# Antibody variants against immunoglobulin superfamily member 5

Target, the Ig-like V-type domain of human immunoglobulin superfamily member 5: NEVIEGPQNARVLKGSQARFNCTVSQGWKLIMWALSDMVVLSVRPMEPIITNDRFTSQRYDQGGNFTSEMIIHNVEPSDSGNIRCSLQNSRLHGSAYLTVQ

Starting antibody Fv, each chain numbered sequentially: VH: QVQLVQSGAEVKKPGASVKVSCKASGYTFTDYSIHWVRQAPGQGLEWMGYIVRGDGIAKYAQNFQDRVTMTRDTSISTAYMELSRLRSDDTAVYYCARENDAYPNIGFAYWGQGTTVTVSS VL: DIVMSQSPSSLSASVGDRVTITCKSSQSELYSWYIKSTLAWYQQKPGKSPKLLIYWGSTRASGVPDRFSGSGSGTDFTLTISSLQPEDFATYYCQQQINSVTFGQGTKLEIK

Here is the predicted structure of the unmutated complex.
Amino acid sequence: NEVIEGPQNARVLKGSQARFNCTVSQGWKLIMWALSDMVVLSVRPMEPIITNDRFTSQRYDQGGNFTSEMIIHNVEPSDSGNIRCSLQNSRLHGSAYLTVQ
Amino acid sequence: QVQLVQSGAEVKKPGASVKVSCKASGYTFTDYSIHWVRQAPGQGLEWMGYIVRGDGIAKYAQNFQDRVTMTRDTSISTAYMELSRLRSDDTAVYYCARENDAYPNIGFAYWGQGTTVTVSS
Amino acid sequence: DIVMSQSPSSLSASVGDRVTITCKSSQSELYSWYIKSTLAWYQQKPGKSPKLLIYWGSTRASGVPDRFSGSGSGTDFTLTISSLQPEDFATYYCQQQINSVTFGQGTKLEIK
């Protein structure tokens, strides 16, 4: 399994939402989303995601691949930084940068 | 071999500042985040914040936000933690620690030897 | 912030004993796998820096003996030492790493 397509850079206004997608091949077991290298959201295939007010996710089927979307609500300038999605026990990851204005 | 070597013990008066250094070797310095953790005598471990790998942005634990500055000098592979307006309850051993090699980087795999800071009137 | 509460605070045991140390999360059982995914355990001897034993809840760090194991479900996460050795007498800490880093208050393991 691997990250096929990682998140893309985003520039968003303070107080709005930021959205990031991470598409992985089949057979994955855990996706970890990190903001400035601190995990803020983890996703498993079989379990629903129960997240705090600011970090939620959605999922999409994309031609047999799985896409995790992380949604950061009510962004603050201090949320600016590196966004990363990664698979447990894998050096493969996707990276992007969030800029909050 | 990954190694973190910290500056020596400090004795300070209340109201002063202390700056602890942490020199890293055995790996590419900017590839891993450096965390700072302190331990008051007879107490547990308390996380203070970290310097994010790559861009080197510092993020601070809430209760230290107003008093701590974390920086690094990539030319000499050294991280710094400066704590200002010291109080007697800041007496502690201060550790730097590098995040785990395993990806995603959970846990702190390498620790400095600790720097004792004593704040006394 | 997620509070991690350890039990017991101290414990006496003999060489060869099986020991279990528990770390409880302040979050509900619905967050169990989420917390476990960032959970780590450390050993610390007097005057020494902490040593990473377990990460991702159950994965042993390099060089850590097989007698150390991590597990957990719900809000309870455990470190088990299956047969204590003389070098295992130390203080043990759990750590979670979601949004911030918080440590349990520690469990001191002493020789009986």

All structures and binding outcomes here were predicted by computation, not measured.

## Mutant 1

With heavy Ile106 changed to Glu, the antibody was predicted to grip the target more tightly than the starting design. In CDR-H3, isoleucine had only grazed target Val39, whereas glutamate formed a salt bridge with target Arg91, as heavy Asp101 now did too. Pairing this positive charge probably outweighed the contacts lost with target Met32 and Arg44. This became the working design.

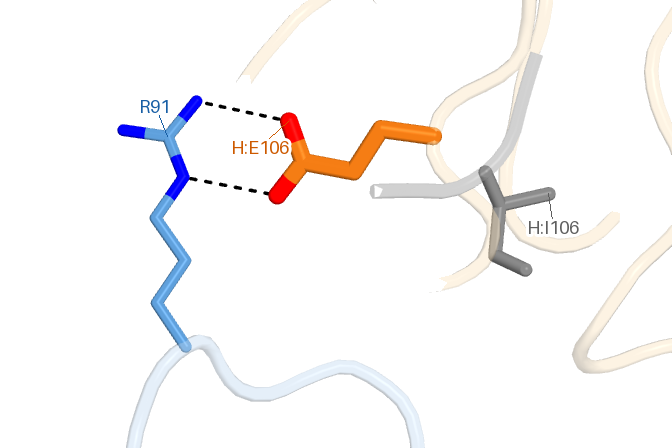
Heavy Ile106 to Glu near target Arg91, with the old binder overlaid on the new pose, the old side chain gray, the new orange and target residues blue. Throughout, dashed lines are the polar contacts of just the one model drawn; the text counts only contacts that most of the models share.

## Mutant 2

After heavy Asp55 to Asn and light Trp33 to Glu, predicted affinity increased over the working design. In CDR-H2, asparagine kept the hydrogen bond to target Tyr97 and added one to the backbone of target Ser80, plausibly because an amide can donate where a carboxylate cannot. In CDR-L1, glutamate traded tryptophan's contact with target Lys29 for a hydrogen bond to target Gln88. Both replacements were carried forward, their separate contributions unknown.

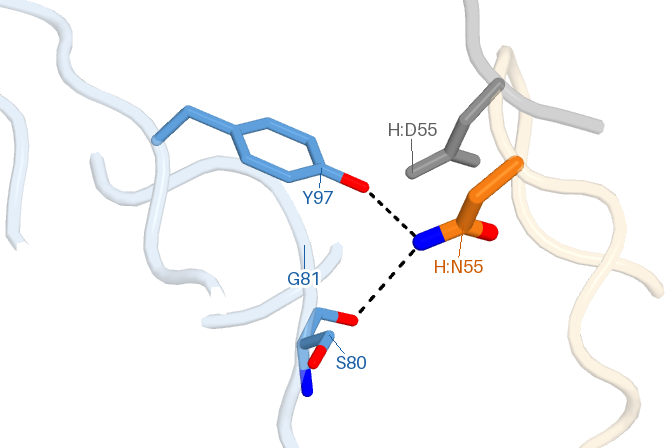
Heavy Asp55 to Asn with target Ser80, Gly81 and Tyr97.

## Mutant 3

On this prediction, light Trp56 to Tyr made binding no different. The CDR-L2 tryptophan had lain against target Asn89, Ser90 and Arg91, while tyrosine reached only Asn89. The larger ring's extra coverage apparently mattered little, but tryptophan stayed.

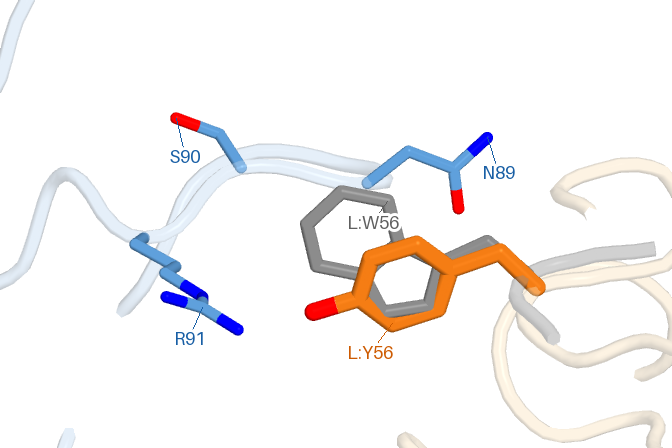
Light Trp56 to Tyr with target Asn89, Ser90 and Arg91.

## Mutant 4

Heavy Glu106 to Pro with light Ser37 to Asp was expected to weaken binding. Proline made no steady contact, and both salt bridges to target Arg91 disappeared. In CDR-L1, aspartate still touched target Met32 but lost serine's hydrogen bond to target Gln88. New CDR-H3 hydrogen bonds to target Asp37 and Arg84 seemingly failed to compensate, and neither replacement was kept.

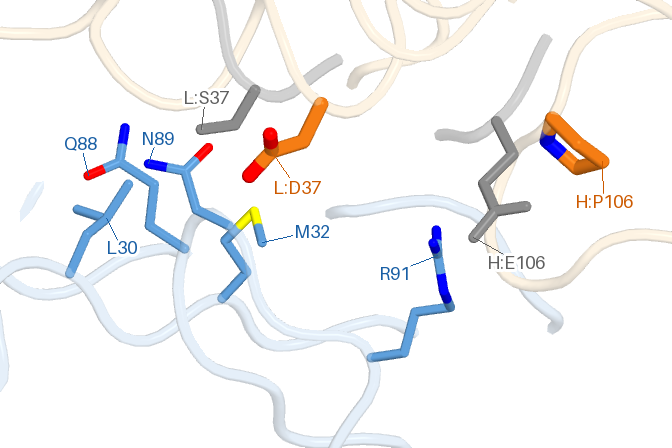
Light Ser37 to Asp and heavy Glu106 to Pro with target Met32, Gln88 and Arg91.

## Mutant 5

Once heavy Tyr50 to Asn and heavy Ala102 to Gly were made, the modelled interaction was severely undermined. The CDR-H2 tyrosine had hydrogen-bonded to the backbone of target Ser36 and rested against target Met38; the shorter asparagine scarcely reached Ser36. Heavy position 102 made little contact either way, though glycine may have loosened CDR-H3. Either replacement could have contributed, and both were dropped.

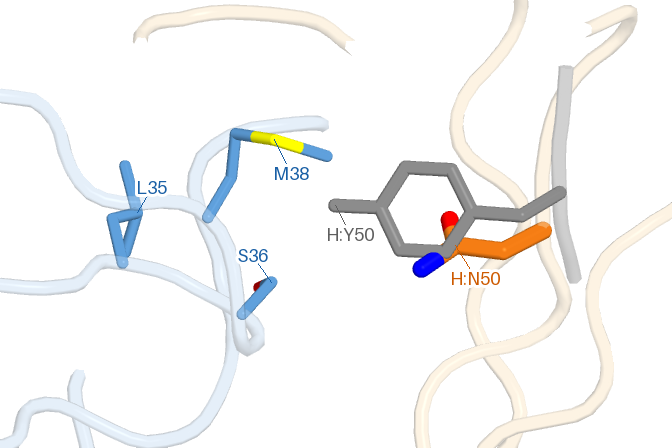
Heavy Tyr50 to Asn with target Leu35, Ser36 and Met38.

## Mutant 6

For heavy Tyr50 to Arg, computed binding strength shrank. Arginine preserved tyrosine's contacts with target Ser36 and Met38, but heavy Asn55 lost its hydrogen bond to target Ser80. An aromatic ring may also suit the methionine better than a flexible, charged chain. Tyrosine stayed.

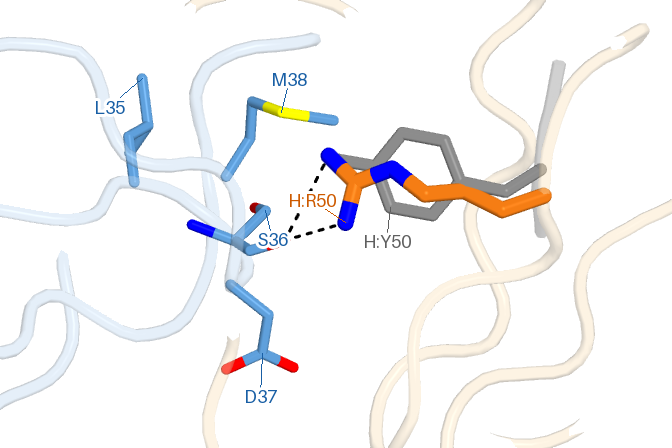
Heavy Tyr50 to Arg with target Ser36, Asp37 and Met38.

## Mutant 7

With heavy Val52 to Ile and heavy Arg53 to Lys, the antibody was predicted to grip far more loosely than the working design. Both CDR-H2 positions kept their partners: isoleucine touched target Ser36, and lysine retained the salt bridge to target Asp37. The contacts did not explain so large a loss, and the pair was discarded.

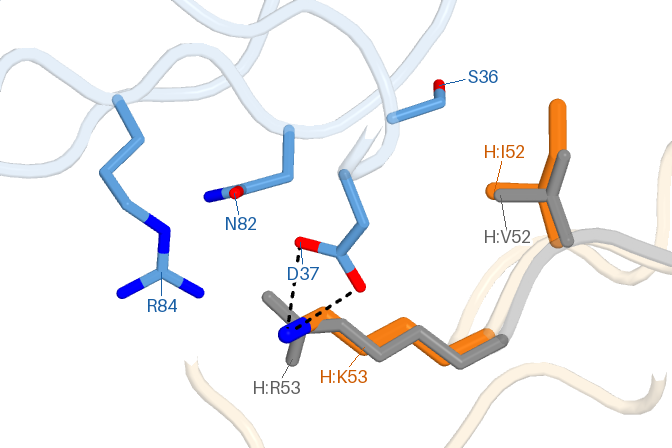
Heavy Val52 to Ile and Arg53 to Lys with target Ser36, Asp37, Asn82 and Arg84.

## Mutant 8

Following heavy Ser33 to Thr and light Glu33 to Ser, predicted affinity decreased. In CDR-H1, threonine turned a marginal contact with target Asp37 into a hydrogen bond, while the short light-chain serine lost glutamate's bond to target Gln88. The exchange may have been uneven, but neither replacement was tested alone. Neither was kept.

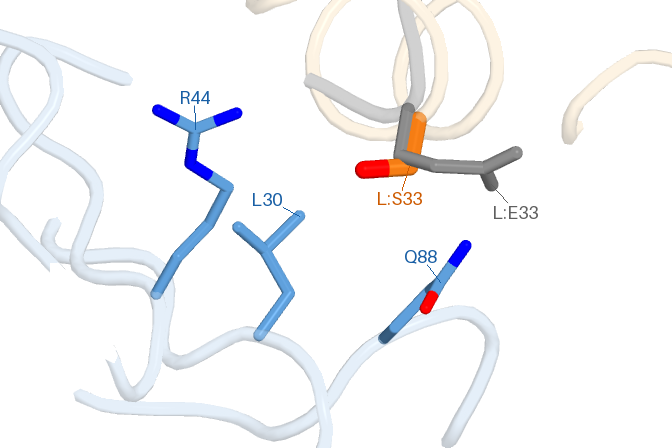
Light Glu33 to Ser with target Leu30, Arg44 and Gln88.

## Mutant 9

As modelled, heavy Arg53 to Lys with heavy Ala102 to Arg made binding weaker. The antibody sat differently, its lysine pairing with target Asp53 instead of Asp37. Heavy position 102, formerly brushing target Asp37, now hydrogen-bonded through its backbone to target Arg54. This arrangement was apparently less favorable, and the working design stood.

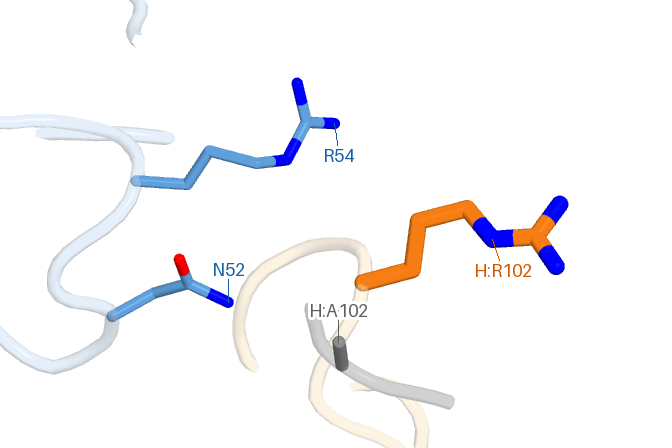
Heavy Ala102 to Arg near target Asn52 and Arg54, with the old binder overlaid on the new pose.

## Mutant 10

Heavy Asp101 to Trp with light Glu33 to Ser was expected to leave binding about unchanged. Tryptophan still lay against target Arg91 but could not form aspartate's salt bridge, and serine again gave up the bond to target Gln88. An aromatic face can attract arginine's charge, which perhaps offset these losses. The pair was not adopted.

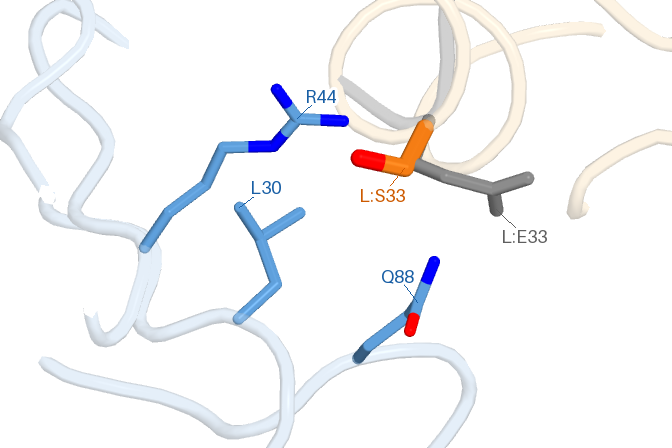
Light Glu33 to Ser beside target Leu30, Arg44 and Gln88.

## Mutant 11

Once heavy Tyr103 to Asp and light Tyr34 to Ile were made, the predicted interaction remained about as strong. In CDR-H3, tyrosine had leaned on target Arg91 and His93, whereas aspartate only skimmed target Arg84, Ser90 and Arg91. In CDR-L1, isoleucine kept contact with target Val39, Ser42 and Ile49 but lost Thr51 and the backbone hydrogen bond to Leu41. Light Ile98 picked up target Thr51, possibly compensating in part. The working design stayed.

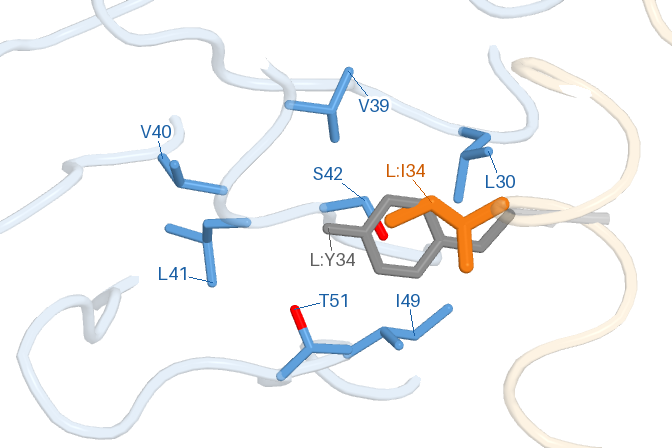
Light Tyr34 to Ile with target Val39, Leu41, Ser42, Ile49 and Thr51.

## Mutant 12

For heavy Tyr103 to Asp with light Tyr34 to Val, computed binding strength grew. This time aspartate replaced the ring's contacts with a salt bridge to target Arg84. Valine gave up the bond to target Leu41 and nestled against target Met32, Ser42 and Ile49. Light Leu30 gained contact with target Arg44, Glu47 and Ile49, although light Ser37 lost its bond to target Gln88.

Only valine versus isoleucine separated this from mutant 11, so valine presumably let the loops settle better in this background. Both replacements entered the working design.

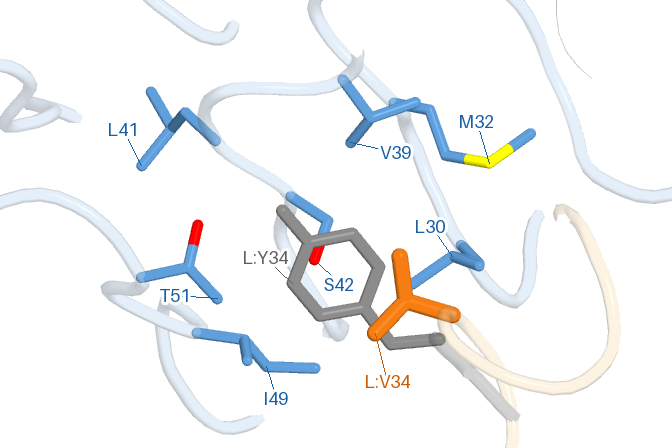
Light Tyr34 to Val with target Met32, Leu41, Ser42 and Ile49.

## Mutant 13

With light Val34 changed to Leu, the antibody was predicted to grip about as tightly as the working design. Leucine kept valine's partners and added target Leu30, while light Leu30 lost target Ile49 and light Gln97 lost target Met38. Since leucine and isoleucine are equal in size, shape probably mattered here as well as bulk. Valine stayed.

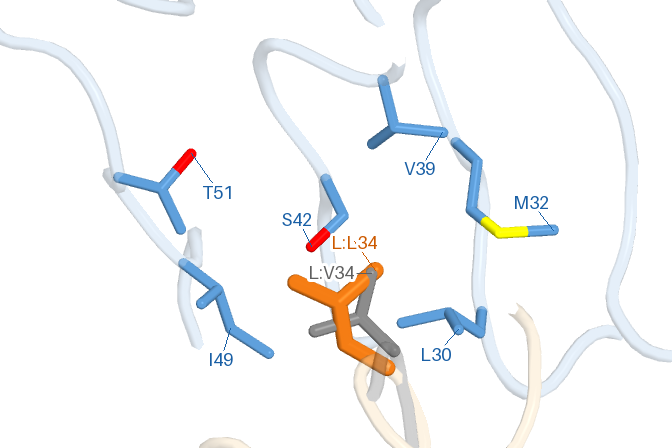
Light Val34 to Leu with target Leu30, Met32, Ser42 and Ile49.

## Mutant 14

After heavy Pro104 to Leu and light Ser100 to Asn, predicted affinity was maintained. The CDR-H3 proline had touched target Asp37 and Arg84; leucine met target Arg91 instead, and the backbone of heavy Asp103 gained a hydrogen bond to target Arg84. Light position 100, in CDR-L3, hardly reached target Met38 in either form. Gains and losses seemingly balanced, and neither replacement was kept.

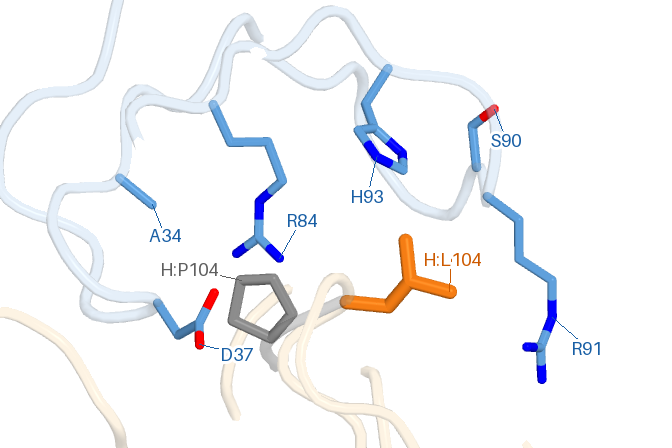
Heavy Pro104 to Leu with target Asp37, Arg84 and Arg91.

## Mutant 15

On this prediction, light Gln97 to Arg with light Ser100 to Pro made binding no different. In CDR-L3, arginine kept glutamine's contact with target Met38 and added a hydrogen bond to the backbone of target Asp37, while proline lost serine's faint contact. Light Asn99 lost its bonds to the backbones of target Val39 and Thr51, perhaps cancelling the gain. The pair was set aside.

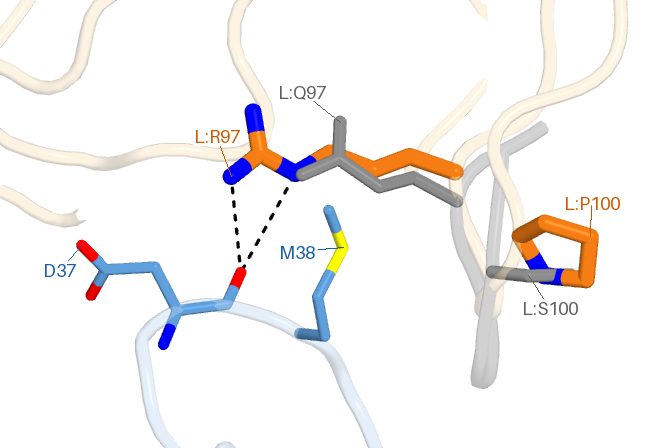
Light Gln97 to Arg and Ser100 to Pro with target Asp37 and Met38.

## What the predictions favored

The best design overall was mutant 12: VH: QVQLVQSGAEVKKPGASVKVSCKASGYTFTDYSIHWVRQAPGQGLEWMGYIVRGNGIAKYAQNFQDRVTMTRDTSISTAYMELSRLRSDDTAVYYCARENDADPNEGFAYWGQGTTVTVSS VL: DIVMSQSPSSLSASVGDRVTITCKSSQSELYSEVIKSTLAWYQQKPGKSPKLLIYWGSTRASGVPDRFSGSGSGTDFTLTISSLQPEDFATYYCQQQINSVTFGQGTKLEIK

It carried heavy Asp55 to Asn, Tyr103 to Asp and Ile106 to Glu, plus light Trp33 to Glu and Tyr34 to Val. It was predicted to bind far better than the start, with a confidently modelled interface.

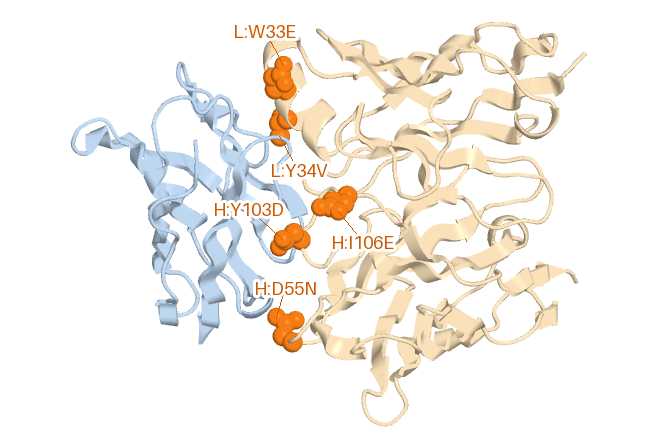
The final complex, with the target pale blue, the binder pale orange and side chains differing from the start as orange spheres.

The predictions favored an acidic CDR-H3 facing the target's arginines: heavy Glu106 and Asp101 at Arg91, and heavy Asp103 at Arg84. In CDR-H2 they favored aromatic Tyr50, compact Val52 and positive Arg53 along target Ser36 to Met38, with the amide of heavy Asn55 reaching target Ser80 and Tyr97. On the light chain they favored valine or leucine at position 34 against target Met32 and Ile49, and less certainly glutamate at 33, while position 56 accepted tryptophan or tyrosine.

They argued against replacing heavy Tyr50 with arginine or asparagine. On evidence from paired replacements only, they also disfavored proline at heavy 106 and even conservative changes at heavy 52 and 53.